Designing a minibinder against a DUF2958 domain-containing protein

The target, a DUF2958 domain-containing protein from Verrucomicrobiaceae, has this sequence: MPLIPEHLRRELVLNYRITDVAPHAEVATPDHRPEVRLFTPNANAVWLLTELNPDTNVAFGLGDLGVGSPELGYIDLDELEALAAVEGFEIEVDLEFDTMRRLSEWAERARVAGRIEDW

The starting binder, 78 residues long, is: MPRRRFRDMSPEEANEFLAESIGKLLEAIYERFGPKALARFFRKFAEDVEREGEPVDPETIAAKLLRFIQEQMEEAAR

Folding the sequences together gives this model.
Amino acid sequence: MPLIPEHLRRELVLNYRITDVAPHAEVATPDHRPEVRLFTPNANAVWLLTELNPDTNVAFGLGDLGVGSPELGYIDLDELEALAAVEGFEIEVDLEFDTMRRLSEWAERARVAGRIEDW
Amino acid sequence: MPRRRFRDMSPEEANEFLAESIGKLLEAIYERFGPKALARFFRKFAEDVEREGEPVDPETIAAKLLRFIQEQMEEAAR
């Protein structure tokens, strides 16, 4: 079972295409809003994703592994799905997540707080 | 963390990349916003070509696609 539902995956791929193309077309690269929140119900990890490269299955976003160091970076969804297959270790998509805030705003607030907080 | 690869393209590689990307952007418009949105893009593009003699090169087409997508995303967020 894929971790990210197809309709959300399409949003991430669209954002990836925009980011990948914009500099070569002399269009400003947008500061995307996160479209997907993943979390671990039995741990303290959270990921806010804005982009997904469909050829590599590597996402981009803000990751917080619960160790006080939230960071922007690449997130390999094949690895996350493999972890989610481990019994007793779960990664879930937050189907209620919806935000008007840009990824850079999320990253700055998380940097100050030491973790991804809802705001 | 920097967005990679894109900065390392020659002008010729960038042009080929943009040409390939046009197809993917058209697919994305269809999948995300539907066939009517795609038709609107093509009608607007044709009008621009007739009125202004827009160059038919990959950079110009990609820029128009990106601007169209941004407009559609703003309408959807409303």

The site centres on a helical stretch of the target, where Leu14, Ile18 and Val21 offer a hydrophobic surface flanked by Glu11, Arg17, Asp20 and His24. The binder lays its first and third helices against this stretch, while its N-terminal loop reaches target Pro23, His24 and the strand residues Glu51, Phe60 and Tyr74.

Nothing here was assayed: structures and effects on binding are all a model's predictions. Each trial mutates the template, the best binder so far, and is compared with it. Mutations always refer to the binder.

Trial 1 is Phe17→Met + Leu66→Ser, and predicted binding is greatly reduced. In the template, Phe17 rests on target Asp20, Val21 and His24, and Leu66 on target Ile18, Val21, Ala22 and Val27. The variant cannot be placed reliably. Losing a flat ring and a bulky aliphatic group probably strips the hydrophobic centre, though either loss could dominate.

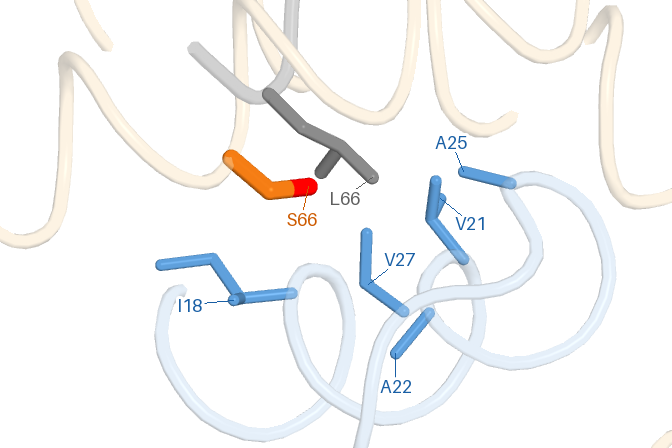
Leu66→Ser near target Ile18, Val21, Ala22 and Val27, with the old side chain gray, the new one orange and target residues blue. Each close-up shows one of several predicted models, with close polar atoms joined by dashes; the text follows the consensus of the predictions, so the two can differ.

Trial 2, Arg4→Leu + Leu25→Glu, sharply reduces predicted binding and leaves the pose uncertain. Leucine cannot keep Arg4's salt bridge to target Asp20, and glutamate puts a charge where Leu25 met target Val21. Either could be costly.

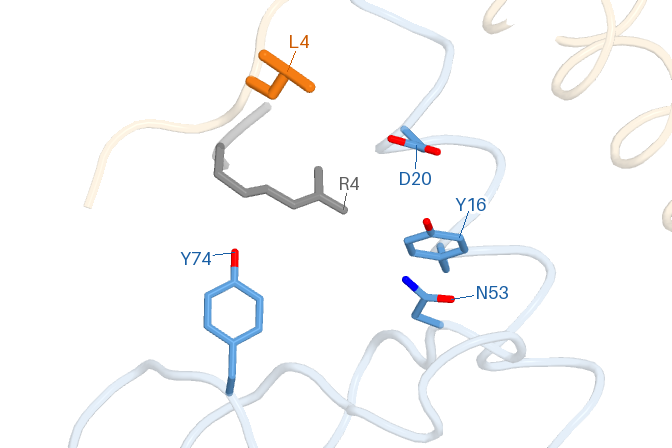
Arg4→Leu, laid onto the template's pose, near target Tyr16, Asp20 and Tyr74.

With Asn15→Asp in trial 3, predicted binding is much reduced. Neither side chain, on the binder's first helix, touches the target steadily, so the contacts do not explain the result.

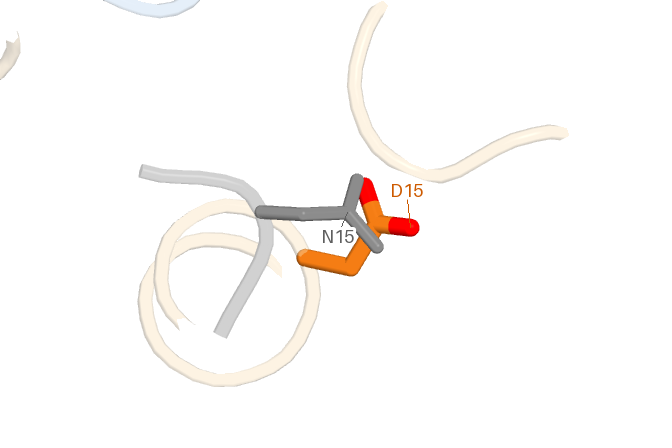
Asn15→Asp, with no target residue close enough to draw.

Trial 4 combines Leu18→Phe + Met73→Tyr, and predicted binding is reduced by a wide margin. Phe18 extends the leucine's contact with target His24 to Val21 and Ala25, while Tyr73, like the methionine, only grazes target Asn15 and Ile18. Binder Glu59 loses target Ala25. The rings may be too bulky here; added contact need not mean a better fit.

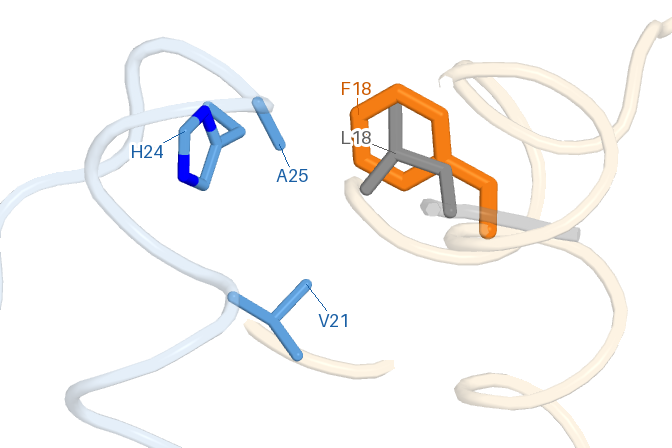
Leu18→Phe beside target Val21, His24 and Ala25.

Predicted binding is heavily reduced by Ser21→Thr + Met73→Ile in trial 5, and no dependable pose emerges. Ser21 only brushed target Val21, and Met73 target Asn15 and Ile18. Both replacements branch close to the backbone, which might strain their helices or crowd the interface.

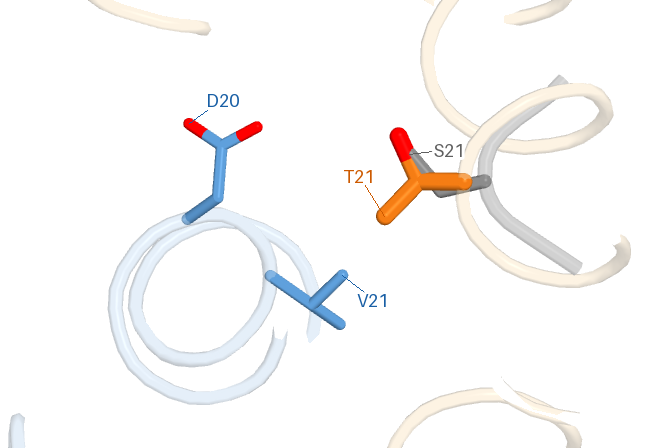
Ser21→Thr beside target Asp20 and Val21.

Trial 6 makes Phe6→Tyr, and predicted binding is reduced. Phe6, in the N-terminal loop, lies against target Pro23 and His24, but tyrosine holds no steady contact, and binder Leu25 also leaves target Val21. The added hydroxyl seems poorly accommodated.

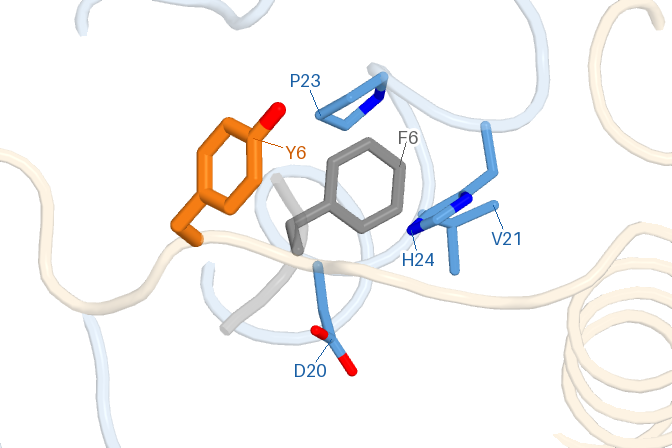
Phe6→Tyr near target Pro23 and His24.

In trial 7, Gln70→Pro, predicted binding is severely reduced and the binder has no trustworthy placement. Gln70 hardly touches target Val27 and Ala28, so the likelier cause is proline disrupting the third helix, which carries binder Leu66 and Ile69.

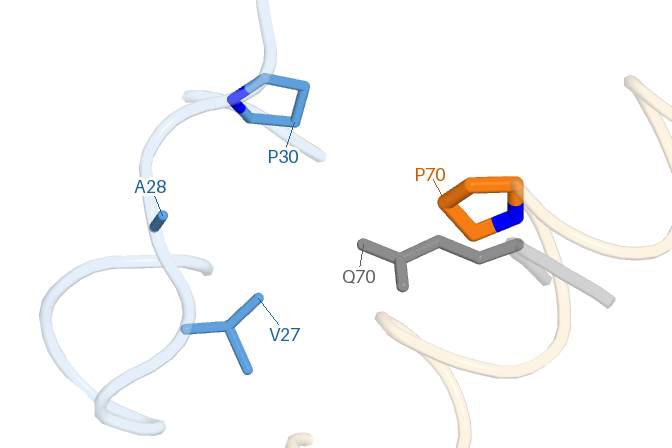
Gln70→Pro near target Val27, Ala28 and Pro30.

Trial 8 makes Phe6→Lys, and predicted binding is improved. Lysine still lies against target Pro23 and His24, and neighbouring binder Arg7 now meets His24 with both packing and a backbone hydrogen bond. A slender, flexible chain may let the loop settle closer than a ring does. This becomes the template.

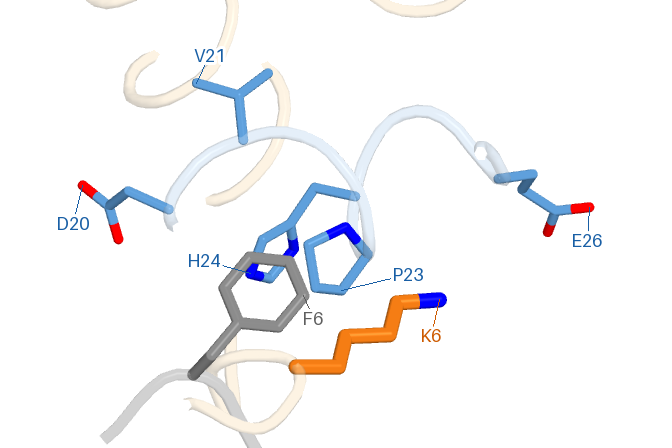
Phe6→Lys near target Pro23, His24 and Glu26.

Arg3→Ser + Leu66→Glu, in trial 9, greatly reduces predicted binding and yields no reliable pose. In this template Arg3 only skims target Thr29 and Pro30, whereas Leu66 sits among target Ile18, Val21, Ala22 and Val27. A carboxylate in that hydrophobic patch is the likelier culprit, although it is not tested alone.

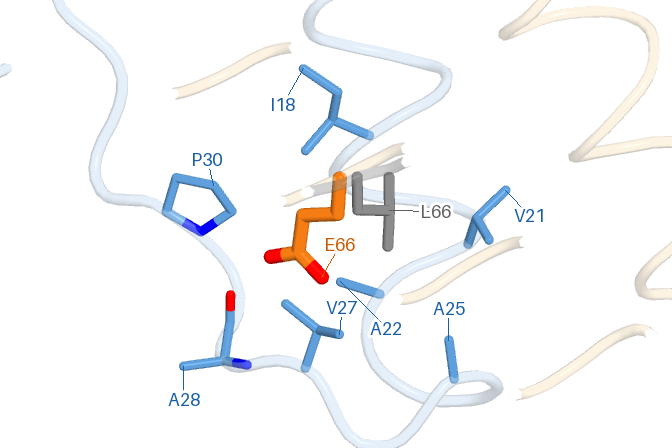
Leu66→Glu, laid onto the template's pose, near target Ile18, Val21, Ala22 and Val27.

Trial 10 pairs Ala19→Ile + Leu66→Ile, and predicted binding is improved. Ile66 keeps the leucine's hydrophobic partners, and position 19 has no steady target contact before or after. Elsewhere, binder Arg7 gains a hydrogen bond to target Tyr16, and Met73 replaces binder Arg32 and Phe33 against target Leu14. The binder apparently reseats, and the credit cannot be divided. Both mutations enter the template.

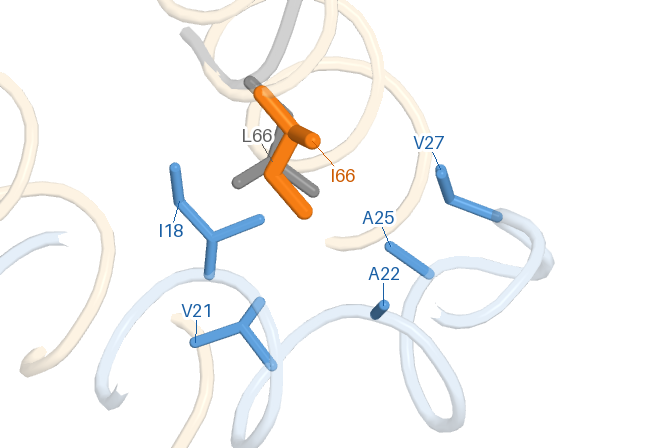
Leu66→Ile among target Ile18, Val21, Ala22 and Val27.

For trial 11, Leu25→Phe + Met73→Lys, predicted binding is improved. Leu25 had only slight contact with target Arg17, but the phenylalanine spreads across target Leu14, Arg17, Ile18 and Val21. Lys73 trades methionine's contact with Leu14 for a hydrogen bond to target Asn15 and a salt bridge to target Glu35. A ring on the hydrophobic face and a positive charge at its polar rim could both help, and both are carried forward.

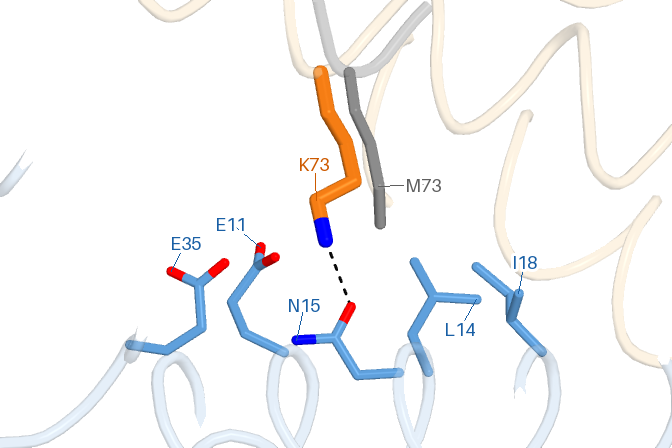
Met73→Lys near target Leu14, Asn15 and Glu35.

Ala14→Asn, in trial 12, leaves predicted binding essentially unchanged. Asparagine hydrogen-bonds to target His24, which alanine scarcely reached, but binder Ile66 loses target Ile18. Gain and loss may cancel, and the template keeps its alanine.

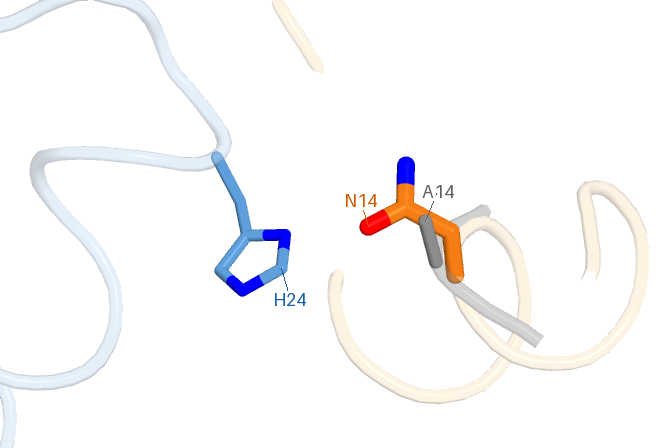
Ala14→Asn beside target His24.

Trial 13 is Arg7→Met + Lys73→Glu, and predicted binding is strongly reduced. Met7 loses the arginine's salt bridge to target Asp20 and its backbone hydrogen bond to target His24. Glu73 gives up the links to target Asn15 and Glu35, and could repel the latter. Together they suggest that these acidic target residues favor positive partners.

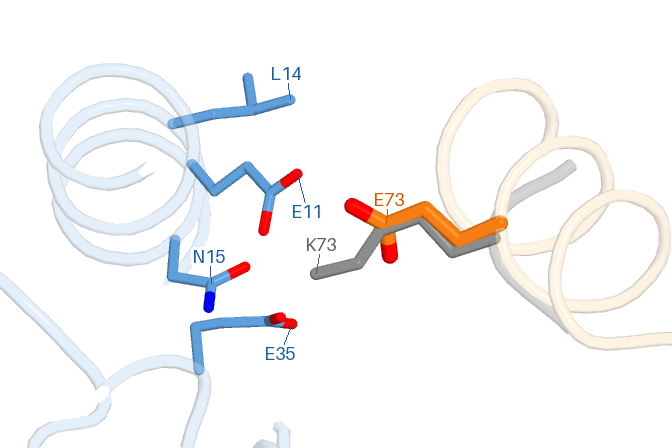
Lys73→Glu near target Glu11, Asn15 and Glu35.

Under Lys6→Leu + Glu59→Trp in trial 14, predicted binding is far reduced. Leu6 keeps target His24 but lets go of Pro23, while Trp59 presses on target His24 and Ala25, which glutamate only brushed. Binder Arg7 loses its bonds to target Asp20 and His24, and binder Met9 also leaves His24. Either mutation may be displacing the loop.

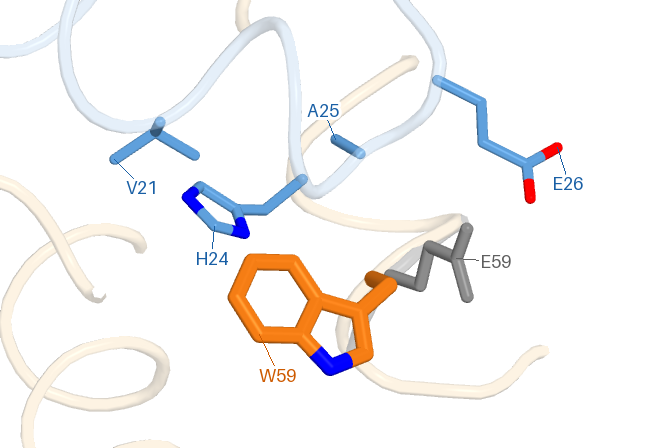
Glu59→Trp near target His24, Ala25 and Glu26.

Trial 15 brings Arg4→Phe + Phe17→Val, and predicted binding is reduced. Arg4 was by now only fringing target Thr19 and Asp20; Phe4 instead nestles against target Tyr16, Glu51, Phe60 and Tyr74, with a backbone hydrogen bond to Tyr74. Val17, however, hardly reaches target Val21 and loses Asp20 and His24, and binder Lys6 and Arg7 lose their hold on His24. Losing the central ring probably outweighs the new contacts.

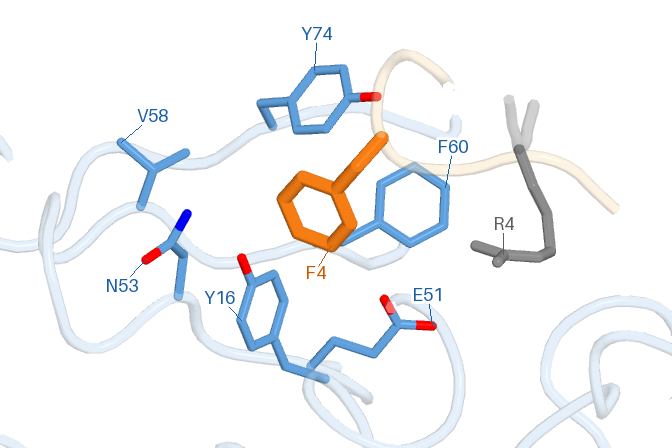
Arg4→Phe, with the old binder laid onto the new pose, near target Tyr16, Glu51, Phe60 and Tyr74.

After Leu26→Met + Glu52→Asp in trial 16, predicted binding is about unchanged. These conservative swaps, in the first and second helices, make no steady target contact before or after. The template stays.

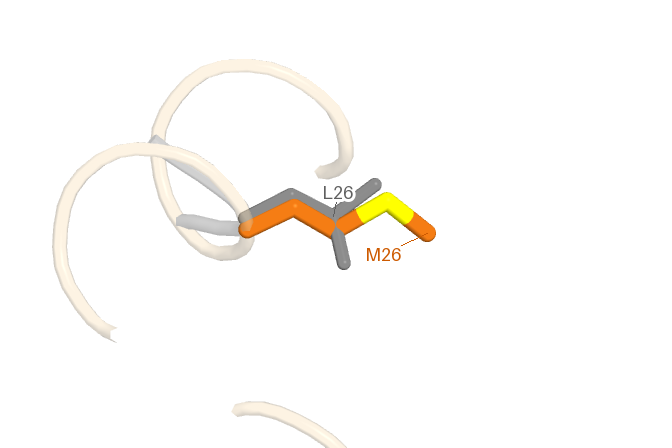
Leu26→Met, with no target residue close enough to draw.

Trial 17, Lys24→Ile + Glu52→Asp, also leaves predicted binding roughly unchanged. Isoleucine removes the positive charge next to target Arg17, but most of the lysine's packing there too, and Asp52 stays off the interface. Binder Ser21 gains a hydrogen bond to that arginine, while Ile66 and Ile69 lose target Val27 and Leu14 respectively. The effects may offset, and neither mutation is kept.

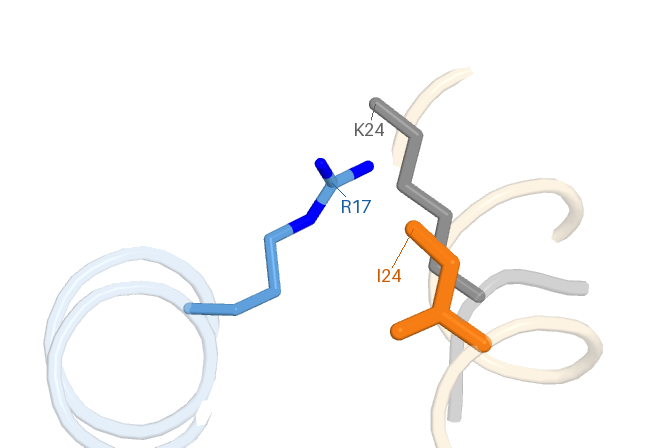
Lys24→Ile beside target Arg17.

The best design is the template from trial 11, carrying Phe6→Lys + Ala19→Ile + Leu25→Phe + Leu66→Ile + Met73→Lys. Its predicted binding is greatly improved over the start, and its interface is modelled with confidence.

Its sequence is: MPRRRKRDMSPEEANEFLIESIGKFLEAIYERFGPKALARFFRKFAEDVEREGEPVDPETIAAKLIRFIQEQKEEAAR

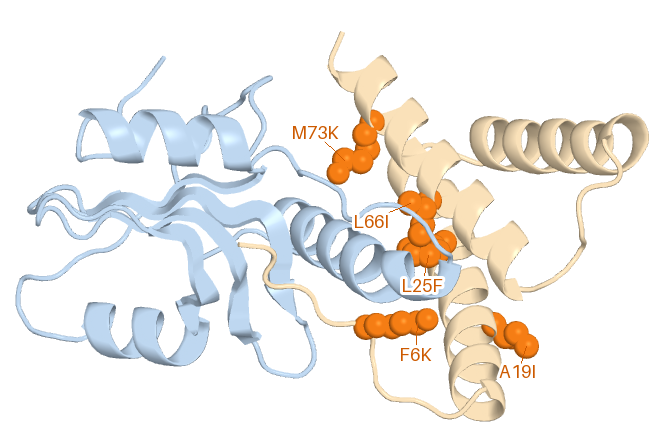
The final complex, with the target pale blue, the binder pale orange and side chains that differ from the start as orange spheres.

The predictions favor a hydrophobic centre covering target Leu14, Ile18, Val21 and Val27, supplied by aromatic rings at binder positions 17 and 25 and aliphatic chains at 66 and 69. Around target Pro23 and His24, they favor lysine over an aromatic ring at binder position 6, with binder Met9, Leu18 and the Arg7 backbone also holding His24.

At the rim, the favored design matches charges. Binder Arg3, Arg7, Arg32 and Lys73 pair with target Glu51, Asp20, Glu11 and Glu35 respectively, and binder Glu74 with target Arg33 and Arg102, though none of these pairs is tested alone.

The predictions argue against proline at binder position 70, tyrosine at 6 and aspartate at 15. Less certainly, since these came in pairs, they disfavor polar or acidic residues at 25 and 66, glutamate at 73, smaller side chains at 17, and bulky rings at 18 and 59 that may crowd target His24.